The target surface covered by this binder is mostly helical. Along one stretch run Asn15, Glu16, Ile18, Leu19, Trp20, Glu22, Ile23, Glu26, His27, Val29, Phe30, Thr33, Val34, Leu37 and Thr38. Beside them lie Val111, Glu114, Leu115, His118 and Glu122, with Asp109 in a nearby loop. The result is a greasy strip with Phe30 near its middle and acidic residues around it. The protein is a DUF2935 domain-containing protein from Clostridia, and the sequence below may be only one of its domains. Everything said here about structure and binding was computed; none of it was measured.

Target sequence: MYCKCYFNNLCCVINEIILWSEISSEHPVFIKTVAALTNKNLSQSIVNRLNEVSNMFKPINERARDLKAACRQTSLIYLDVKKLIEEFLLHDGHFLMLIPDVKQYGKDDMVWQELLEHITHEQRFMFELFTNFQDLLD

The binder is a 71-residue minibinder that meets this surface with its first and third helices. In the starting design, helix 1 placed Leu8, Phe11, Ile12 and Phe15 against the target, while Lys4 hydrogen-bonded through its side chain to the backbone of target Leu37. Helix 3 supplied Ile47, Ile48, Ala51, Ile52, Phe54 and Leu55, and its Tyr62 hydrogen-bonded to target Glu16 and Trp20.

Starting binder sequence: MTEKQKELYEFIRAFFENDEEFEEFMKELDDDDDDDDDDDDDEDDDIIILAISFLDFKHKKYREFLKKQEQ

Modelled complex:
């Protein structure tokens, strides 16, 4: 258990949403940038999907930061936090479905495949973490 | 340092909230960069390895933050 404030307030959960939505918005841009620098020649369709995923996490981060000031007022923000968790899971699921398509580029570049696997592992960790948050707030 | 590496460093810098954290990353990278003049012609591998190092650093900082929350 990474956060022990579930019983009294939502501050720890909000901090996790802020942290992980920022990281999740950065990962697709990072993939795109490294792919460009190493001539992986991602299709425009893949690039567009990476940009879309990144842009979907940014509003989650913004709204979580806005909620932080009221994080001790659980009954006031409870439904907003549940909605952010639900949105995070939706977009993380989309991202996890996109990465296998990205792995089709540079298939014989084992270091590139290792980078993509590292990011996959982190996004899978986040999916499990946010699923636990969702269960906790049910 | 190659032009591609400079581009990646500039890009990575944008993901740090402050210069102190970026300097910490650079210091850790330098401590690990004790490979003797390994003239590796595979520039793409160097770029990708730098990217992995950055992700490992961010993960390490996150784990440190979480440990403080558990106490």
């Amino acid at each position: 258990m990474y956060c022990k404030c579930y019983f009294n307030n939502l501050c720890c959960v909000i901090n996790e949403i802020i942290l992980w939505s920022e990281i999740s918005s950065e990962h697709p841009v990072f993939i795109k940038t490294v792919a460009a620098l190493t001539n992986k020649n991602l299709s425009q369709s893949i690039v567009n999907r990476l940009n879309e995923v990144s842009n979907m996490f940014k509003p989650i981060n913004e709204r979580a930061r806005d909620l932080k000031a009221a994080c001790r007022q659980t009954s006031l923000i409870y439904l907003d936090v549940k909605k952010l968790i639900e949105e995070f899971l939706l977009h993380d699921g989309h991202f996890l479905m996109l990465i296998p398509d990205v792995k089709q580029y540079g298939k014989d570049d084992m270091v590139w495949q290792e980078l993509l696997e590292h990011i996959t592992h982190e996004q899978r960790f986040m999916f499990e973490l946010f699923t636990n948050f969702q269960d906790l707030l049910d | 340092m190659t032009e591609k590496q400079k581009e990646l460093y500039e890009f990575i810098r944008a993901f740090f909230e402050n210069d102190e954290e970026f300097e910490e990353f650079m210091k850790e990278l330098d401590d690990d960069d004790d490979d003797d003049d390994d003239d590796d012609d595979d520039e793409d591998d160097d770029i990708i390895i730098l990217a992995i190092s950055f992700l490992d650093f961010k993960h390490k900082k996150y784990r440190e933050f979480l440990k403080k929350q558990e106490q």

Each variant below was built on the best design so far and compared with it.

## Variant 1: Phe15Tyr

When Phe15Tyr was applied to the binder, binding was predicted to stay about flat, so the starting design was kept. Residue 15 lies near the end of helix 1, where Phe packed against target Glu26. Tyr kept that contact. Elsewhere, Leu66 gained target Leu19 and Gln69 a hydrogen bond to Asn15, while Tyr62 lost its packing on Trp20. Tyr is still a large aromatic residue, which may be why so little changed.

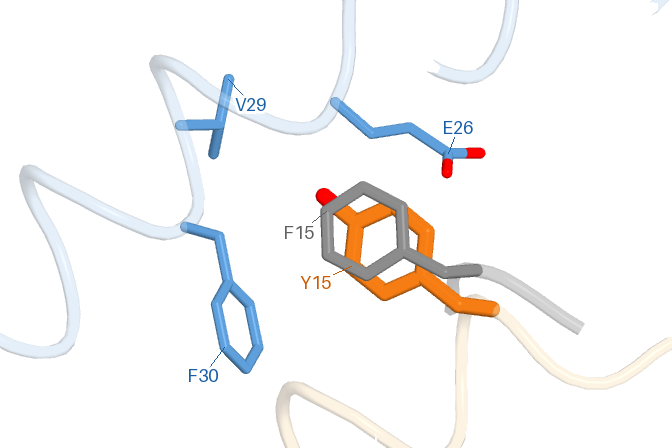
Close-up of Phe15Tyr, with the old side chain in gray, the new one in orange and target residues Glu26, Val29 and Phe30 in blue. Throughout, dashed lines are the polar contacts of just the one model drawn; the discussion ignores those that don't recur across predictions.

## Variant 2: Phe15Tyr/Leu55Asn

Under Phe15Tyr/Leu55Asn, predicted binding to the target was worse, and the starting design stayed in place. Leu55, on helix 3, had packed against target Phe30, His118 and Ile119. With both changes made, the model could not settle on a reliable placement, so no new contacts can be read. Since Phe15Tyr alone had made little difference, suspicion falls on Asn55: a small polar side chain is probably a poor replacement for Leu beside Phe30 and Ile119.

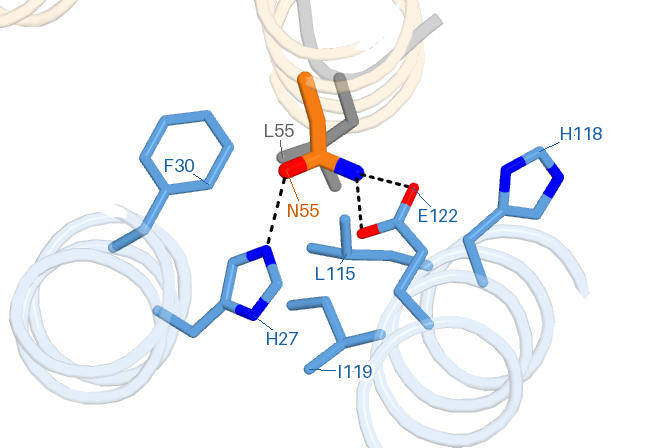
Close-up of Leu55Asn, with target residues His27, Phe30, Leu115, His118, Ile119 and Glu122.

## Variant 3: Leu55Trp/Gln69Val

The model suggested that Leu55Trp/Gln69Val left affinity for the target about where it was, and neither change was carried forward. Trp55 kept Phe30 but exchanged His118 and Ile119 for Ile23, Glu26 and His27. Near the end of helix 3, Gln69 had only grazed target Cys12, whereas Val69 packed on Asn15. Phe15 also reached Phe30. One plausible reading is that Trp's new contacts roughly paid for those it gave up, though the two changes were not separated.

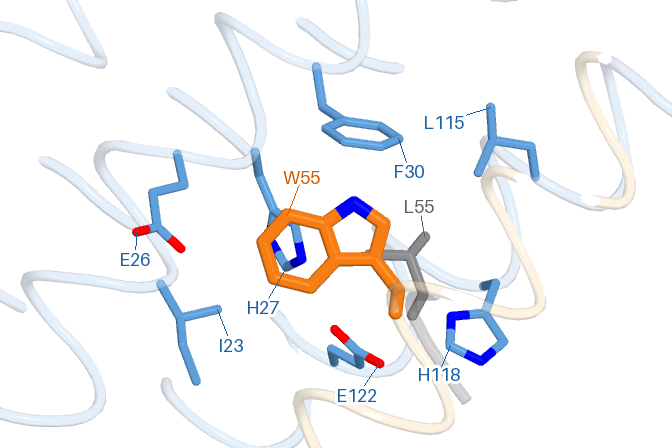
Close-up of Leu55Trp, with target residues Ile23, Glu26, His27, Phe30, Leu115, His118 and Glu122.

## Variant 4: Lys4Tyr/Leu8His/Asp44Thr/Ile47Gly

The Lys4Tyr/Leu8His/Asp44Thr/Ile47Gly variant was predicted to bind far more weakly than the best design so far, which remained the starting one. Lys4 and Leu8 on helix 1 had both packed on target Leu37, with Lys4 adding its hydrogen bond. On helix 3, Asp44 had touched Thr38, and Ile47 had packed on Leu37 and Thr38. No dependable arrangement was predicted after the changes. Losing two greasy side chains near Leu37 may have contributed, but the four changes cannot be told apart.

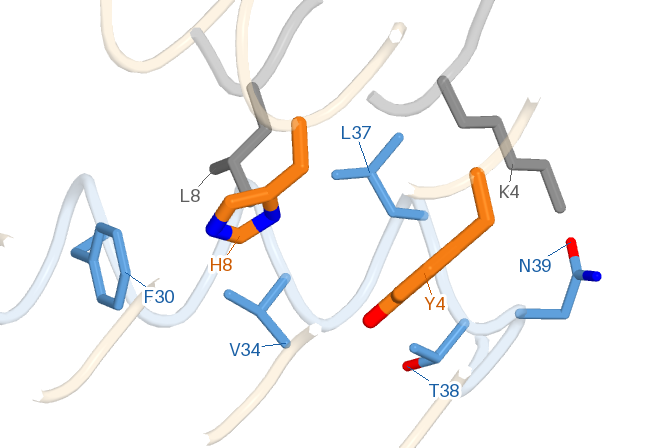
Close-up of Leu8His and Lys4Tyr, with target residues Phe30, Val34, Leu37, Thr38 and Asn39.

## Variant 5: Ile48Tyr/Ala51Val/Ile52Val

With Ile48Tyr/Ala51Val/Ile52Val engineered into the binder, the target was predicted to find it a looser partner, and the starting design was retained. All three positions are on helix 3. Ile48 had packed on target Thr38, Val111, Trp112 and Leu115, Ala51 on Phe30 and Leu115, and Ile52 on Glu114 and Leu115. The modelled placement was again too uncertain to read. The much larger Tyr may have fitted poorly among those contacts, but this variant does not show which change did the harm.

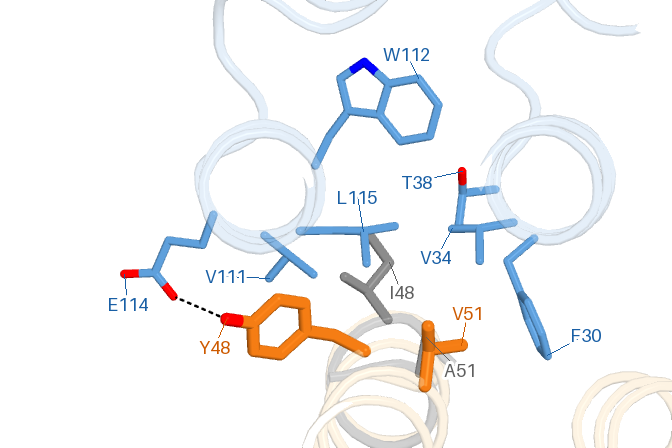
Close-up of Ile48Tyr and Ala51Val, with target residues Phe30, Val34, Thr38, Val111, Trp112, Glu114 and Leu115.

## Variant 6: Asp45Phe/His59Glu

When Asp45Phe/His59Glu was applied to the binder, binding was predicted to go up, and this variant became the best design so far. Asp45, near the start of helix 3, had sat close to target Asp109, two negative charges together. Phe45 instead packed on Val111. Further along the helix, His59 had only brushed Glu122, and Glu59 now placed a like charge near it. Ile49 also gained Val111, and Leu55 gained Leu115. Relief of the clash with Asp109 is a likely help, although the pair was tested only together.

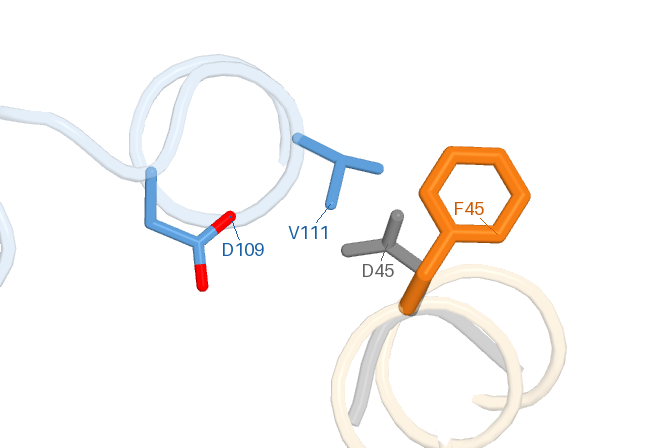
Close-up of Asp45Phe, with target residues Asp109 and Val111.

## Variant 7: Glu7Ile/Ile52Val/Gln71Val

Under Glu7Ile/Ile52Val/Gln71Val, predicted binding was far worse, so the design with Phe45 and Glu59 stayed the best. On helix 1, Ile7 still packed on target Leu37, as Glu7 had. On helix 3, Val52 kept Leu115 but lost Glu114. At the tail, Gln71 had barely met target Lys4, and Val71 had no steady contact. These small losses do not account for so large a drop, and the cause remains open.

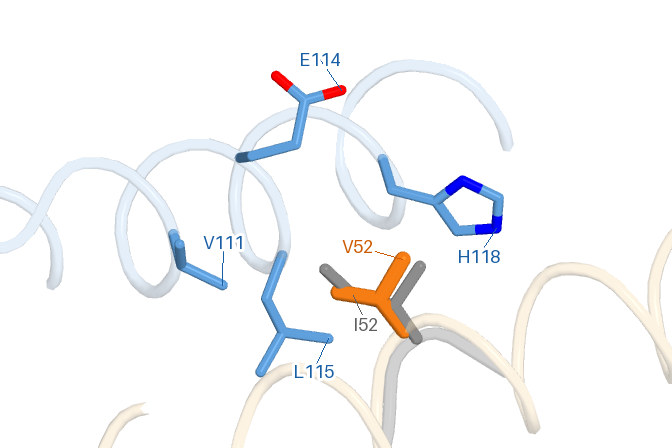
Close-up of Ile52Val, with target residues Val111, Glu114, Leu115 and His118.

## Variant 8: Phe45Glu

The model suggested that Phe45Glu left affinity for the target lower than before, so Phe45 was kept. This single change put a negative charge back at the start of helix 3. Glu45 still packed on target Val111, but Ile49 lost its own contact there. In this version of the binder, a charged side chain was probably a less suitable neighbor for nonpolar Val111 than an aromatic ring.

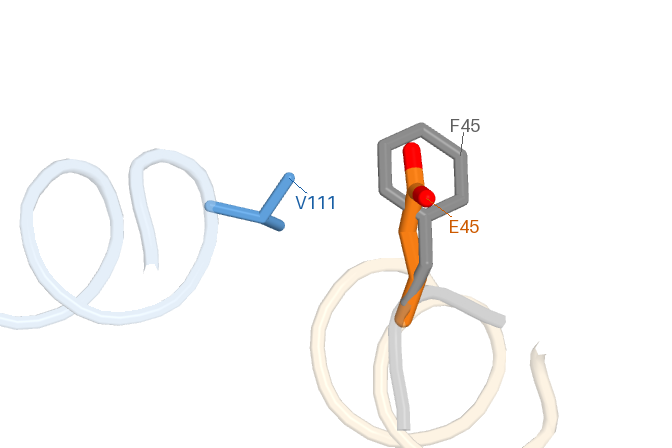
Close-up of Phe45Glu, with target residue Val111.

## Variant 9: Leu55Phe

The Leu55Phe variant was predicted to bind more weakly than the best design so far, and Leu55 was retained. Phe55 kept target Phe30 and gained Ile23, Glu26 and His27, but left Leu115, His118 and Ile119. The whole binder shifted. Phe15 gained Phe30, and Ile47 traded Leu37 and Thr38 for Val34. Ile48 lost Thr38, and Asp44 came near the like-charged Asp109. Those changes further up helix 3 may have outweighed what the ring gained.

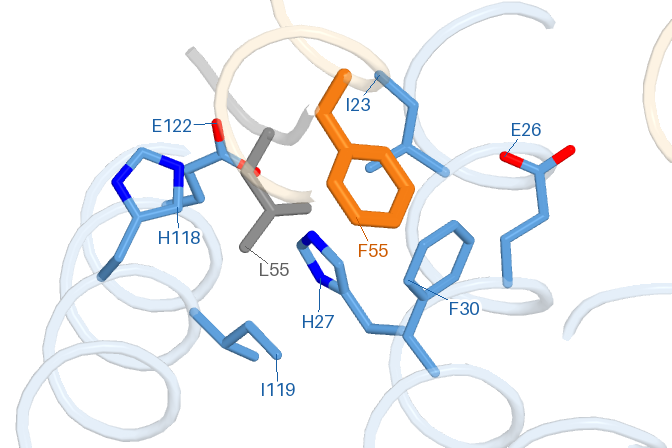
Close-up of Leu55Phe, with target residues Ile23, Glu26, His27, Phe30, His118, Ile119 and Glu122.

## Variant 10: Phe45Glu/Ile48Val/Leu55Phe

With Phe45Glu/Ile48Val/Leu55Phe engineered into the binder, the target was predicted to find it a tighter partner, and all three changes were carried forward. Phe55 again met target Ile23, Glu26, His27 and Phe30, in a similarly shifted placement. Glu45 stayed on Val111. The smaller Val48 kept Val111 and Leu115 but gave up Thr38 and Trp112. This time Ile47 held Leu37 while gaining Val34. Phe45Glu and Leu55Phe had each looked unfavorable alone, so the effect seems to depend on the combination. Val48 may help the shifted helix fit, but it was not tested by itself.

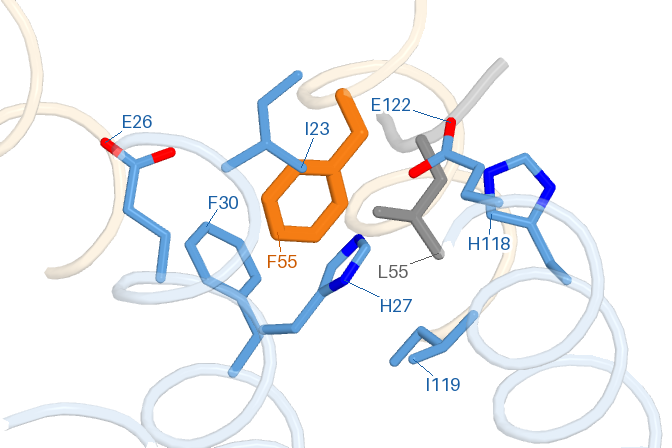
Close-up of Leu55Phe, with target residues Ile23, Glu26, His27, Phe30, His118, Ile119 and Glu122.

## Variant 11: Phe15His/Phe55Asn

When Phe15His/Phe55Asn was applied to the binder, binding was predicted to go down by a large margin, and both Phe residues stayed. Phe15 had packed on target Glu26 and Phe30, and Phe55 on Ile23, Glu26, His27 and Phe30. The model found no trustworthy placement for the variant. Replacing two greasy rings with more polar side chains probably weakened the predicted grip around Phe30, but the share owed to each is unknown.

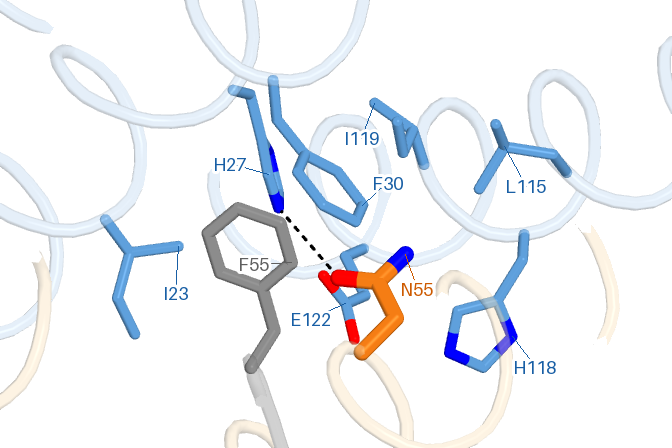
Close-up of Phe55Asn, with target residues Ile23, His27, Phe30, Leu115, His118, Ile119 and Glu122.

## Variant 12: Phe55Leu

Under Phe55Leu, predicted binding was far worse, so Phe55 was kept. Leu55 held on to target Phe30 and recovered Leu115, His118 and Ile119, but lost Ile23, Glu26 and His27, and the binder shifted again. Ile47 exchanged Val34 for Thr38. With Glu45 and Val48 now in place, the larger aromatic side chain appears to suit the Ile23 side of the surface better than Leu does.

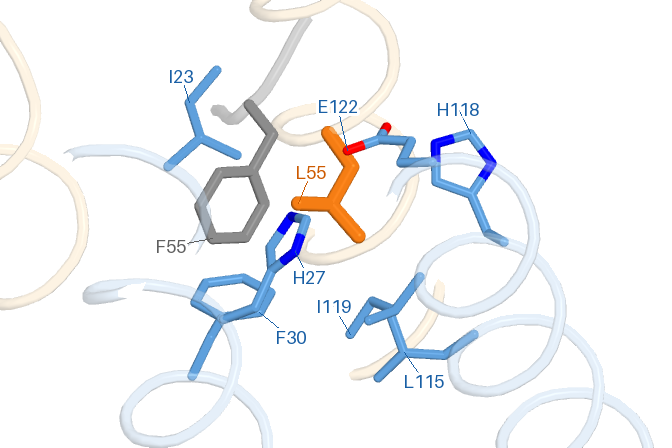
Close-up of Phe55Leu, with target residues Ile23, His27, Phe30, Leu115, His118, Ile119 and Glu122.

## Variant 13: Phe11Ala/Ile47Val/Lys58Arg

The model suggested that Phe11Ala/Ile47Val/Lys58Arg left affinity for the target far lower than before, and none of the changes was adopted. Phe11, midway along helix 1, had packed on target Val29, Phe30 and Thr33; Ala11 scarcely reached Thr33. Val47 kept Val34 but lost Leu37. Arg58 preserved the salt bridges to Glu22 and Glu26. The binder moved, and Phe55 lost Ile23 and Glu26. The small Ala probably left much of the Phe30 area uncovered, though the three changes came together.

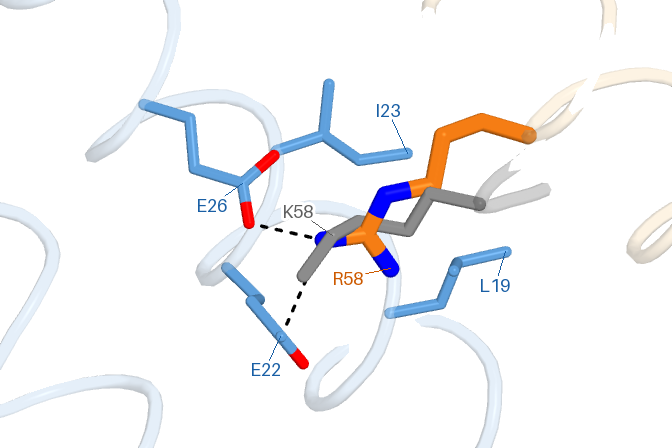
Close-up of Lys58Arg, with target residues Leu19, Glu22, Ile23 and Glu26.

## Variant 14: Phe11Tyr

The Phe11Tyr variant was predicted to bind more weakly than the best design so far, so Phe11 remained. Tyr11 kept target Val29 and Phe30 but lost Thr33. The two side chains differ only by a hydroxyl group, and that added polarity was perhaps unwelcome in this largely greasy spot.

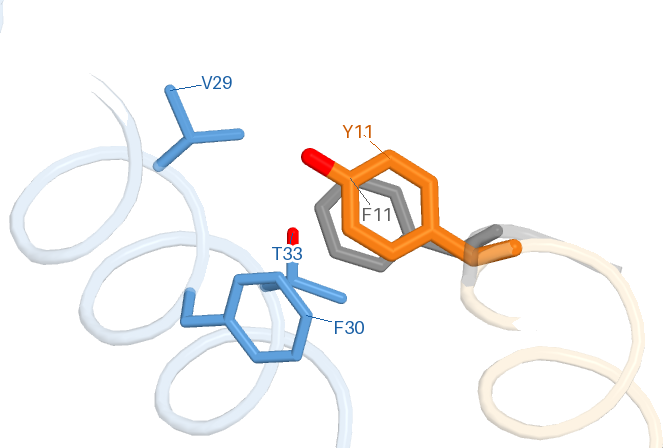
Close-up of Phe11Tyr, with target residues Val29, Phe30 and Thr33.

## Variant 15: Ala51Val

With Ala51Val engineered into the binder, the target was predicted to find it a tighter partner, and Val51 was carried forward. In the middle of helix 3, Ala51 had packed on target Phe30; Val51 covered Phe30 and Leu115. There were costs elsewhere, including Lys4's packing on Leu37. The extra nonpolar bulk probably filled the space between Phe30 and Leu115 better. This change had also been part of the unsuccessful Ile48Tyr combination, which therefore says little against Val51 itself.

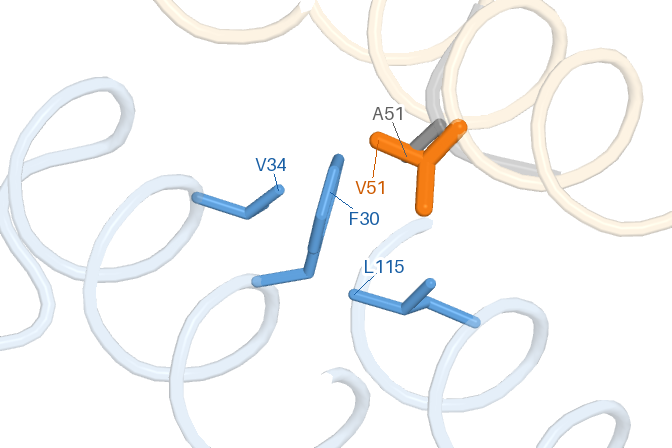
Close-up of Ala51Val, with target residues Phe30, Val34 and Leu115.

## Variant 16: Phe55Tyr

When Phe55Tyr was applied to the binder, binding was predicted to go down sharply, and Phe55 was kept once more. Tyr55 touched the same target residues as Phe55: Ile23, Glu26, His27 and Phe30. Lys4 even regained Leu37, while Tyr62 lost Ile18. The contact list hardly explains the size of the fall. The added hydroxyl may be poorly accommodated here.

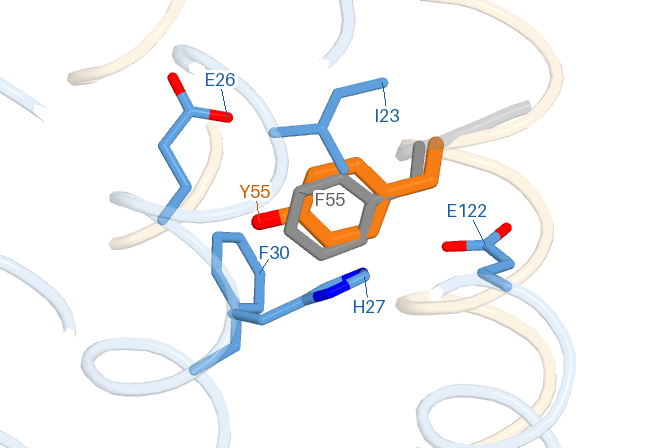
Close-up of Phe55Tyr, with target residues Ile23, Glu26, His27, Phe30 and Glu122.

## Variant 17: Lys60Arg

Under Lys60Arg, predicted binding to the target was essentially unaffected, and Lys60 was left in place. This helix 3 residue had no steady contact with the target, and neither did Arg60. Exchanging one positive charge for another away from the interface would be expected to matter little.

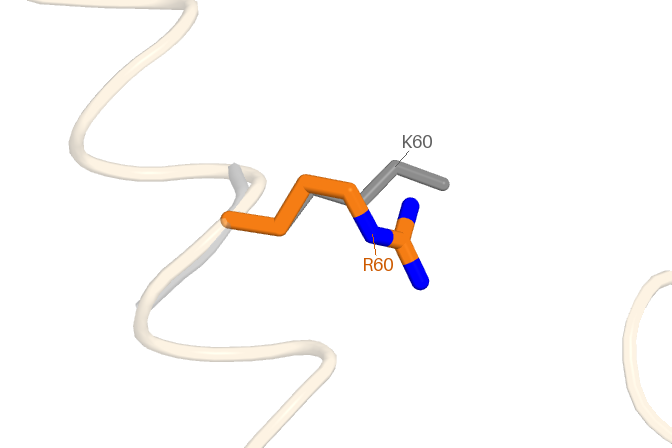
Close-up of Lys60Arg, where no target residue is close enough to be drawn.

## Variant 18: Tyr9Arg/Met26Ile/Ile49Lys/Lys67Ala

The model suggested that Tyr9Arg/Met26Ile/Ile49Lys/Lys67Ala left affinity for the target higher than before, and the four changes were carried forward together. They are spread over helix 1 (residue 9), helix 2 (26) and helix 3 (49 and 67), and none of these positions had steady target contact before or after. Elsewhere, Lys4 regained target Leu37, while Glu7 lost Leu37, Val51 lost Leu115 and Lys58 lost Ile23. The contacts do not explain the gain, and no single change can be given the credit.

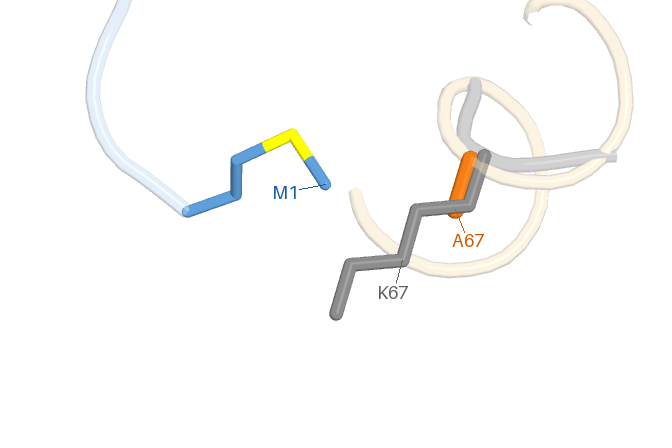
Close-up of Lys67Ala, with target residue Met1.

## Variant 19: Phe15Tyr/Gln69Glu

The Phe15Tyr/Gln69Glu variant was predicted to bind about on par with the best design so far, which was left unchanged. Tyr15 packed on target Glu26 and Phe30, just as Phe15 had. Gln69 had only skimmed target Lys68, and Glu69 formed a salt bridge with it. Opposite charges suit each other, but this one lies near the end of helix 3 and may add little overall.

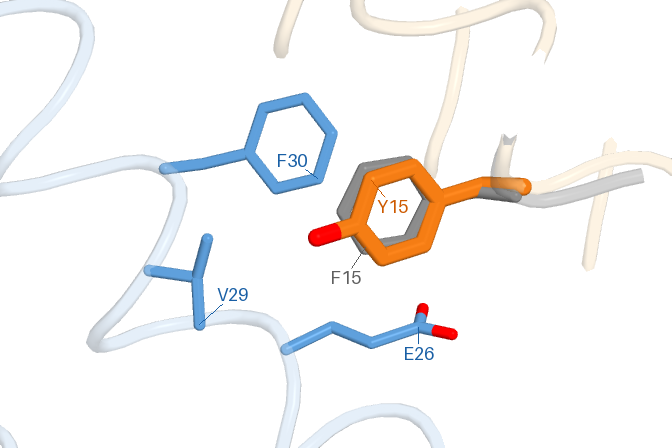
Close-up of Phe15Tyr, with target residues Glu26, Val29 and Phe30.

## The final design and what this target wants

The best design overall was the Tyr9Arg/Met26Ile/Ile49Lys/Lys67Ala variant, including everything carried forward before it. Its predicted binding was far better than that of the starting design.

Final binder sequence: MTEKQKELREFIRAFFENDEEFEEFIKELDDDDDDDDDDDDDEDEDIVKLVISFFDFKEKKYREFLAKQEQ

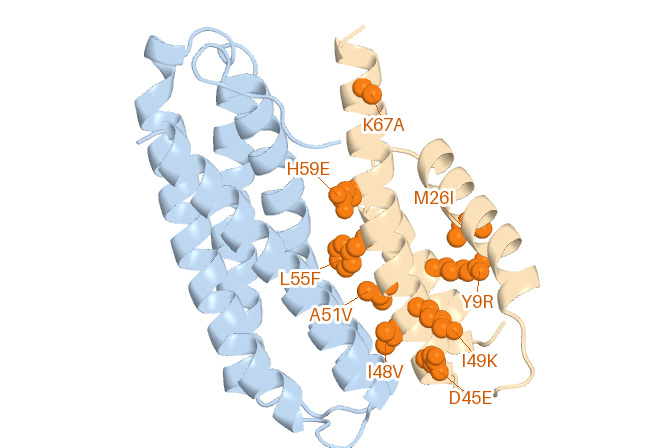
The whole final complex, with the target in pale blue, the binder in pale orange and the side chains that differ from the start shown as orange spheres.

The predictions favor a binder that covers target Phe30 with nonpolar side chains from two helices. On helix 1, position 11 calls for Phe: Tyr was predicted to be worse, and Ala appeared only in a combination predicted to be far worse. Position 15 accepts Phe or Tyr about equally. On helix 3, position 55 is the most telling. Once Glu45 and Val48 were present, Phe was strongly favored over Leu and Tyr, whereas in the earlier background Leu was preferred to Phe. Asn there appeared only in losing combinations. Val suits position 51, and Val48 belongs to a successful set but was never isolated.

Around this core, Lys58 pairs with target Glu22 and Glu26, Arg63 with Glu16, and Lys4 hydrogen-bonds to the backbone of Leu37. Tyr62 packs on Asn15, Ile18 and Leu19. These contacts make chemical sense, but their individual worth was not tested.

The predictions advise against adding polar groups where Phe11 and Phe55 meet the greasy strip. Negative charge near target Asp109, Glu114 or Glu122 deserves caution, not a ban, since the final design keeps Asp44, Glu45, Asp56 and Glu59 in that area. Position 45 also shows that a change can look poor alone and still belong to a better combination. Residues away from the interface should not be ignored either: Lys60Arg did almost nothing, yet four other changes without steady target contact came with a predicted gain.